# Shaping an antibody against a Chromobacterium XRE regulator

The starting design is an antibody Fv that sits across helices and an adjoining loop of its target, an XRE family transcriptional regulator from Chromobacterium. Every structure and binding effect here comes from computation rather than measurement.

Target: MKLNTMTAQERKALAEAAGTDHVYLYQCGAGLRKPSPDLCRRIVKADPRFLLSDLRPDIWDANTSVAVSSNDECMNSEVQS

Starting design: VH: EVQLVESGGGLVQPGGSLRLSCAASGFTVDKYWMHWVRQAPGKGLEWVASIHPEQDITSYADSVKGRFTISADTSKNTAYLQMNSLRAEDTAVYYCARGFGADVPVPYARLFMAYWGQGTLVTVSS VL: DIQMTQSPSSLSASVGDRVTITCRASQSIGDNLAWYQQKPGKAPKLLIYSASTLQSGVPSRFSGSRSGTDFTLTISSLQPEDFATYYCQQLDGHLIFTFGQGTKVEIK

Predicted starting complex, target first:
Amino acid sequence: MKLNTMTAQERKALAEAAGTDHVYLYQCGAGLRKPSPDLCRRIVKADPRFLLSDLRPDIWDANTSVAVSSNDECMNSEVQS
Amino acid sequence: EVQLVESGGGLVQPGGSLRLSCAASGFTVDKYWMHWVRQAPGKGLEWVASIHPEQDITSYADSVKGRFTISADTSKNTAYLQMNSLRAEDTAVYYCARGFGADVPVPYARLFMAYWGQGTLVTVSS
Amino acid sequence: DIQMTQSPSSLSASVGDRVTITCRASQSIGDNLAWYQQKPGKAPKLLIYSASTLQSGVPSRFSGSRSGTDFTLTISSLQPEDFATYYCQQLDGHLIFTFGQGTKVEIK
Repeated sequence: MKLNTMTAQERKALAEAAGTDHVYLYQCGAGLRKPSPDLCRRIVKADPRFLLSDLRPDIWDANTSVAVSSNDECMNSEVQS
Repeated sequence: EVQLVESGGGLVQPGGSLRLSCAASGFTVDKYWMHWVRQAPGKGLEWVASIHPEQDITSYADSVKGRFTISADTSKNTAYLQMNSLRAEDTAVYYCARGFGADVPVPYARLFMAYWGQGTLVTVSS
Repeated sequence: DIQMTQSPSSLSASVGDRVTITCRASQSIGDNLAWYQQKPGKAPKLLIYSASTLQSGVPSRFSGSRSGTDFTLTISSLQPEDFATYYCQQLDGHLIFTFGQGTKVEIK
């Protein structure tokens, strides 16, 4: 899922849910600004269609963003449970 | 054919108001970044304001914030610049410009001013 | 705020000359820079965007490049129709545009 594919209505709804500004999300999607790691986590929480690697591929690869906590803890918990 | 035609310029006293219009043809204004750029006589270019109507985003130069308002009316296919509290330093030719469309795949590049009108003169003088 | 320093403010050249015009940004702006040409009494015309991408219909003698925060517009072989004023323009991350002061290219 990419920010630059969102309509204005979708982006405003995401901004409200993630606790940010819809103009700031536009700037990020356009490649003018980069969302902080904390904002990336709030976006993924608000809209699970996003991966952390969609928002900041320079910080997370696709495998790392599947595990939002970046460790085997979630996967190990599933195995133990 | 993309065309932009500015109108509404004229002579106005300091403290007065004017509304500039940018009538568009060959495209729908709501799908594009629209810009106002001004040029004082014998001087360089100065960006004033921008709007993307569909994205509901506006941006203003610090020199005009609080005094100027950019808007668009999709039903008339026209962008506007409402200019209030005019000052002598606002005297300029005002150009309307349009960004690129979706045929340019890089979104930030769509903001650069690909098409220009021929301008309308605003003179602010006592 | 990002400052753009454009140089020179004017230059004289002959047809066939190679001409370079420089803009320097006070901070890194990536490739968020465009070049415009303006002839007296006319609206500006976009030449180059994204630092080096040539606009459709612009002759190939025009080129743009970036080295760090230094941006260059080059005309490889000046033609009579190229005598004009040239402006760089940056776009910052907050959707603020800034133009350089302009460079007037005159016939020698």

Numbering is sequential along each chain. VH Trp33, Gln55 and Ile57 gather around target Tyr26, as does VL Leu95. To one side, VH Gln55 and Asp56 meet the target's positively charged Arg11 and Lys12. To the other, VH Tyr108 and VL Leu91 rest against target Leu32. Each candidate is compared with the parent sequence, the best design so far.

## The CDR3 loops and their neighbours

What is the expected effect of VH Y108E? It should diminish binding. VH Tyr108 lies against target Leu32 and shares a backbone hydrogen bond with target Ala30, while the glutamate variant has no reliable pose. A charged side chain probably makes poor cover for leucine.

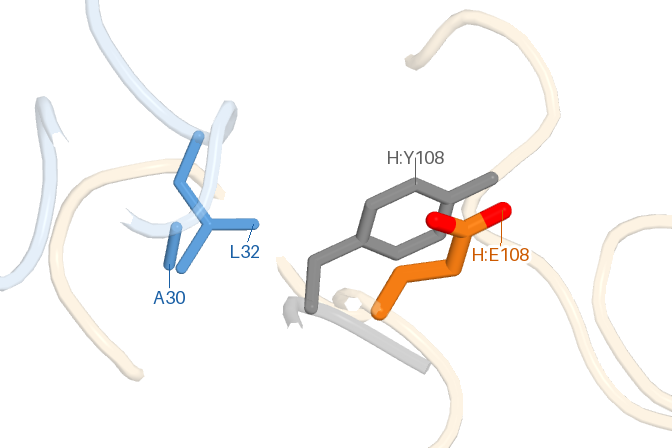
VH Y108E laid onto the parent pose near target Ala30 and Leu32, with the old side chain gray, the new one orange and target residues blue. Each close-up shows one of several predicted models, with close polar atoms joined by dashes; some don't hold up in repeat predictions, and the text doesn't count them.

How would affinity compare with VL L95R? It is predicted to be roughly unchanged, so leucine stays. VL Leu95 contacts target Tyr26 and Gln27, whereas arginine lies against target Lys45 and hydrogen-bonds to its backbone. The antibody sits differently, so this says little about arginine's fit at the original site.

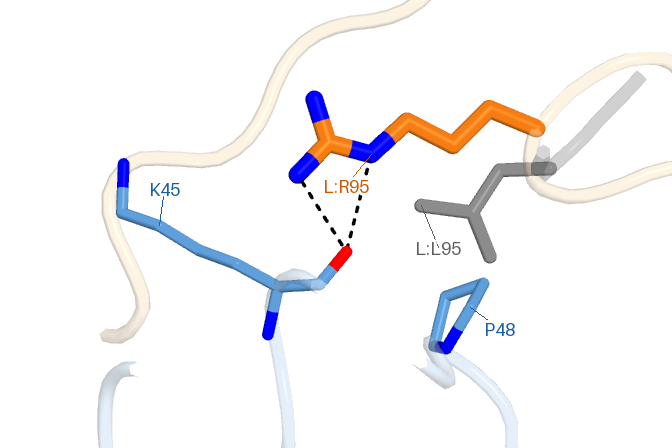
VL L95R near target Lys45 and Pro48, with the old binder laid onto the new pose.

Would VH E54L + L111W tighten or loosen the grip? The modelled grip loosens. VH Glu54 only grazes target Ala8, and VH Leu111 only grazes target Tyr26. The variant cannot be placed with confidence, and these faint contacts don't reveal which change is responsible.

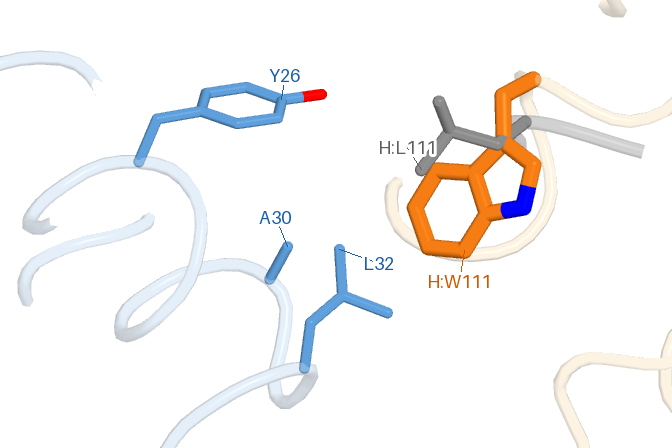
VH L111W with target Tyr26, Ala30 and Leu32.

What's the binding outcome of VH L111M? No meaningful shift is predicted, and the change is dropped. Methionine makes no lasting contact, suggesting that leucine's brush with target Tyr26 contributes little.

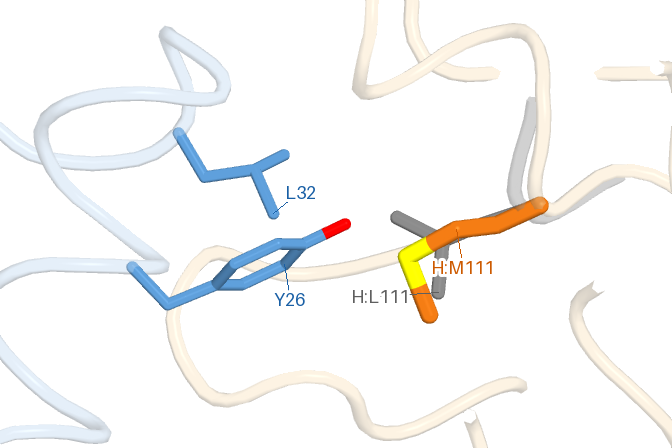
VH L111M with target Tyr26 and Leu32.

Is VH W33Y + L111G a gain or a loss? Seemingly a loss in predicted binding. VH Trp33 both presses against target Tyr26 and hydrogen-bonds to it, and the variant finds no convincing pose. Tyrosine may not reproduce that double role, or glycine may slacken CDR-H3; the pair leaves this open.

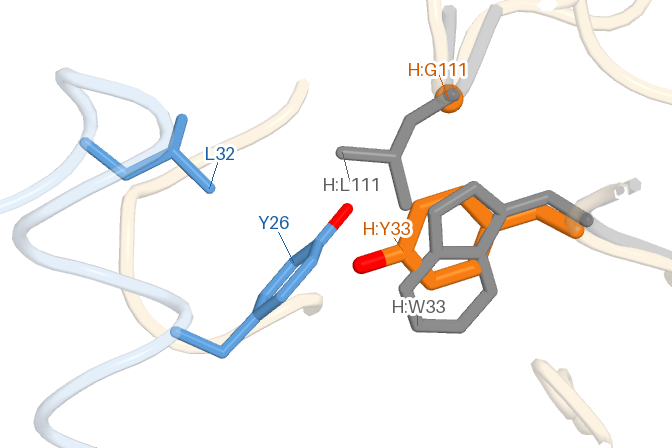
VH W33Y + L111G laid onto the parent pose near target Tyr26 and Leu32.

## CDR-H3 and CDR-H2 along the helices

Is VH P107T worth ordering? Yes, predicted binding improves greatly, and it joins the parent sequence. Proline rests against target Asn4 and Ala30. Threonine keeps the Ala30 contact and hydrogen-bonds to Asn4. Carrying both a methyl and a hydroxyl, it plausibly suits a spot with one nonpolar and one polar neighbour.

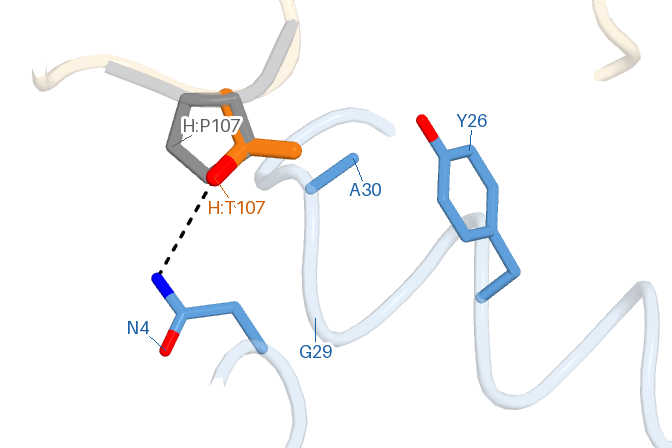
VH P107T near target Asn4, Tyr26, Gly29 and Ala30, with the old binder laid onto the new pose.

What should we expect from VH Q55Y + VL D31L? Essentially no effect on predicted binding, so neither is kept. VH Tyr55 still meets target Tyr26 but gives up glutamine's hydrogen bonds to target Arg11. Neither residue at VL position 31 holds a contact.

The pose also shifts: VH Asp56 gains a backbone hydrogen bond with target His22, VH Thr107 and VL Leu95 gain contact with target Tyr26, and VH Tyr108 loses its bond to target Ala30. These gains and losses may cancel.

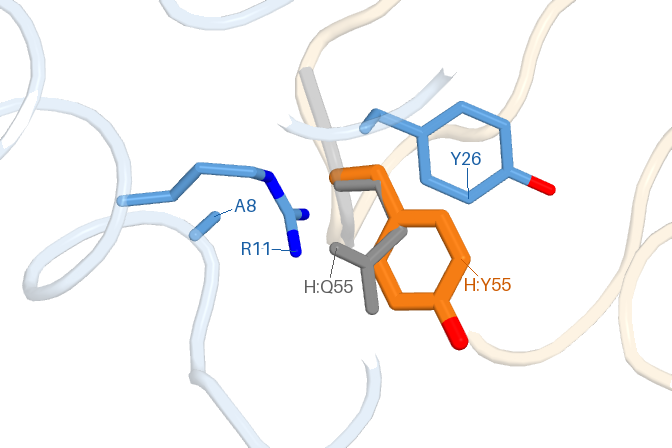
VH Q55Y near target Ala8, Arg11 and Tyr26, with the old binder laid onto the new pose.

How would a version differing only by VH Y108F compare? Its computed affinity is comparable, and tyrosine stays. Phenylalanine no longer nestles against target Ala30, but preserves the backbone bond to it and the contact with target Leu32. The hydroxyl appears dispensable.

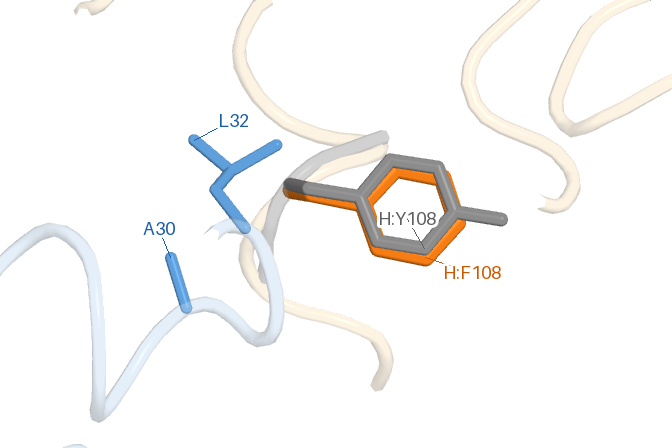
VH Y108F with target Ala30 and Leu32.

What happens to the grip with VH T107G? It is predicted to loosen. Glycine loses the hydrogen bond to target Asn4 and scarcely reaches target Ala30. Threonine's advantage therefore seems to involve its own side chain, beyond any relief from proline's rigidity.

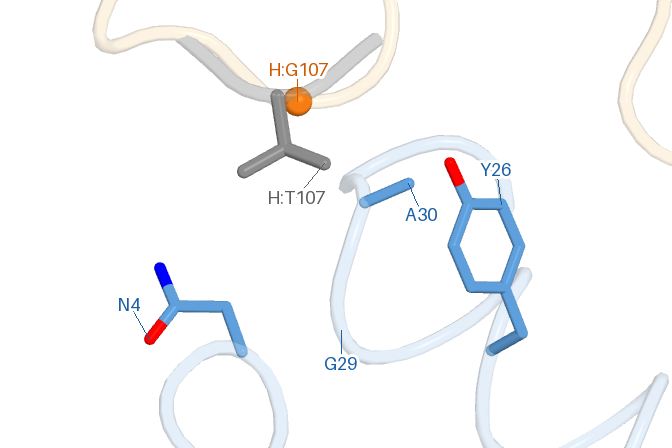
VH T107G with target Asn4, Tyr26, Gly29 and Ala30.

## The target's loop and charged flanks

How does binding fare with VL L91R + G93D? A large reduction is predicted. VL Leu91 leans on target Leu32, while VL Gly93 skims target Gln27, Leu32 and Arg33. No trustworthy pose emerges for the variant. Two new charges beside a hydrophobic contact may be costly, though neither change can be blamed alone.

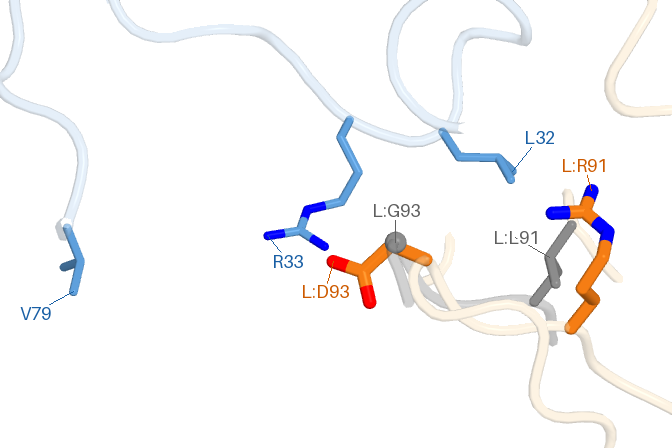
VL L91R + G93D with target Leu32, Arg33 and Val79.

Does VH Q55E + Y108W count as a gain or a loss? A predicted gain, and both changes enter the parent sequence. VH Glu55 trades glutamine's hydrogen bonds to target Arg11 for a salt bridge. It stays against target Tyr26, reaches Ala8 and forms a backbone hydrogen bond with His22.

VH Trp108 keeps tyrosine's contacts and extends to target Gly31. Nearby, VH Asp56 gains a backbone bond with target His22, and VH Thr107 meets target Tyr26. Charge pairing and a broader ring could both help, but their shares can't be separated.

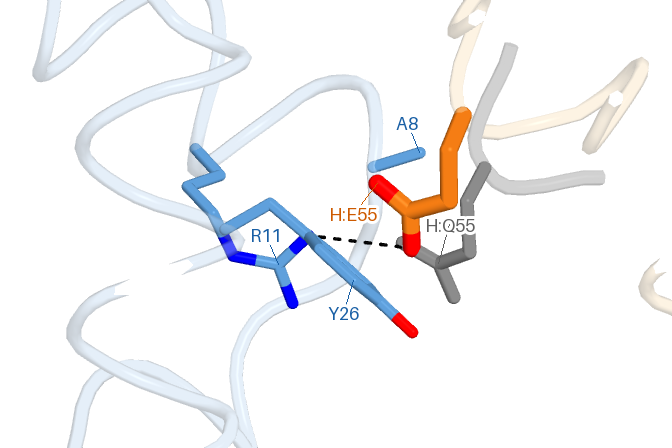
VH Q55E with target Ala8, Arg11 and Tyr26.

## The VL side of the interface

Would VL H94Y be worth ordering? Not especially: predicted binding is unchanged, so histidine remains. Both rings lie against target Arg33, and the larger one seems to add nothing.

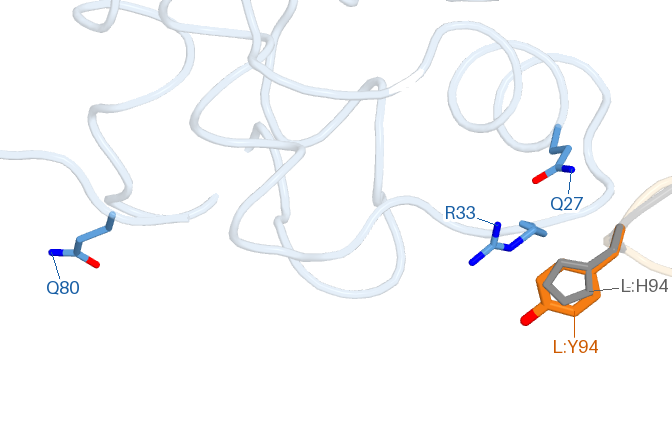
VL H94Y with target Gln27, Arg33 and Gln80.

What effect should VL L95N have? It is expected to diminish binding sharply. Asparagine replaces leucine's packing against target Gln27 with a hydrogen bond. VL His94 also gains a bond to target Arg33, while VH Asp56 loses its packing against target Lys12. The contacts don't fully explain so large a drop. Polar groups must shed water to pair up, so in this pose the new bonds may not repay the lost nonpolar contact.

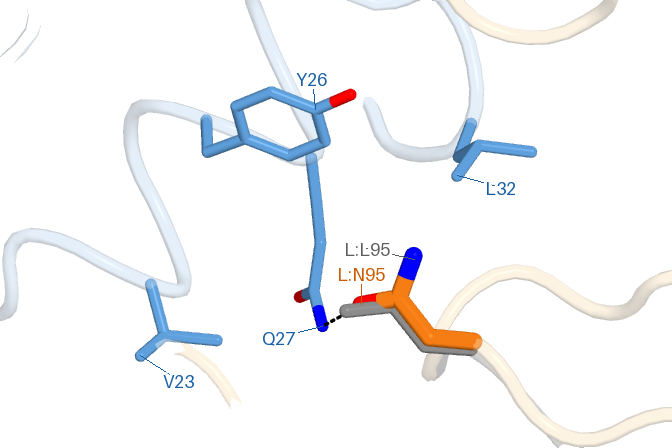
VL L95N with target Val23, Tyr26, Gln27 and Leu32.

Where would affinity stand with VL N32R? It is predicted to be higher, and the change is carried forward. Asparagine hardly reaches target Leu32, but arginine settles against it, probably using the hydrocarbon stretch of its long side chain. VL Leu95 now meets that leucine too. The gain comes although VH Thr107 loses its packing against target Tyr26, as does VH Trp108 against target Ala30.

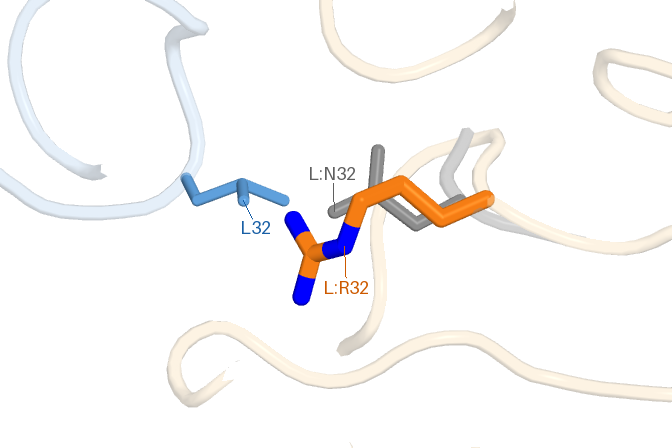
VL N32R with target Leu32.

Would VL L91Y tighten or loosen the hold? The computed hold loosens. Leucine fits against target Leu32, which tyrosine only brushes. VH His52 and Asp103 gain contacts with target Tyr26, but packing is lost between VH Asp56 and target Lys12, and between VH Thr107 and target Ala30. The bulkier ring may fit poorly enough to disturb the wider interface.

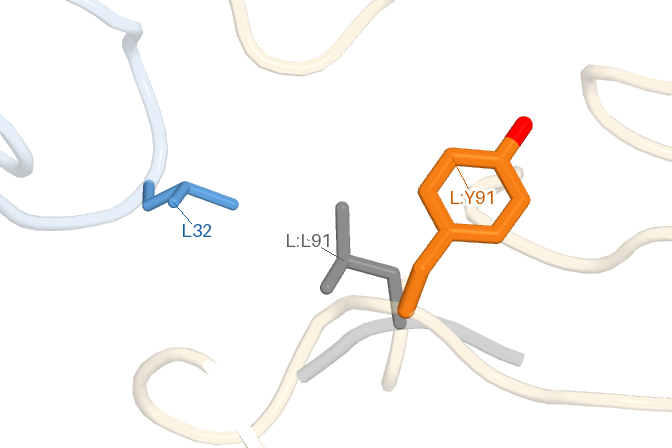
VL L91Y with target Leu32.

## The whole interface

The best design carries VH Q55E + P107T + Y108W and VL N32R. It is predicted to bind far better than the start, with a confidently modelled interface.

Final design: VH: EVQLVESGGGLVQPGGSLRLSCAASGFTVDKYWMHWVRQAPGKGLEWVASIHPEEDITSYADSVKGRFTISADTSKNTAYLQMNSLRAEDTAVYYCARGFGADVPVTWARLFMAYWGQGTLVTVSS VL: DIQMTQSPSSLSASVGDRVTITCRASQSIGDRLAWYQQKPGKAPKLLIYSASTLQSGVPSRFSGSRSGTDFTLTISSLQPEDFATYYCQQLDGHLIFTFGQGTKVEIK

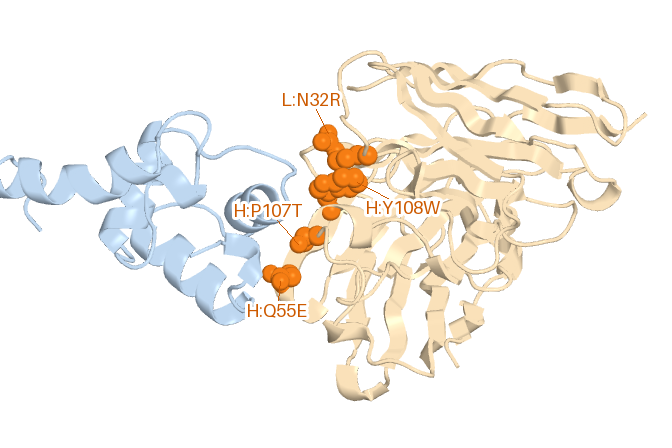
The final complex, with the target pale blue, the binder pale orange and side chains that differ from the start as orange spheres.

The predictions favor surrounding two target residues, Tyr26 and Leu32. Tyr26 is held by VH Trp33, Glu55 and Ile57. Leu32 suits an aromatic ring at VH 108, leucines at VL 91 and 95, and arginine's long reach at VL 32.

Along the helices, the favored design pairs acidic VH Glu55 and Asp56 with target Arg11 and Lys12. Threonine is preferred at VH 107, against target Ala30, although its hydrogen bond to target Asn4 is absent from the final model and may not be the whole reason. Similar side chains, methionine at VH 111 and tyrosine at VL 94, make little difference.

The predictions argue against glutamate at VH 108, proline or glycine at VH 107, tyrosine at VL 91 and, especially, asparagine at VL 95 or paired charges at VL 91 and 93. On this surface, they favor keeping snug nonpolar contacts over trading them for extra hydrogen bonds.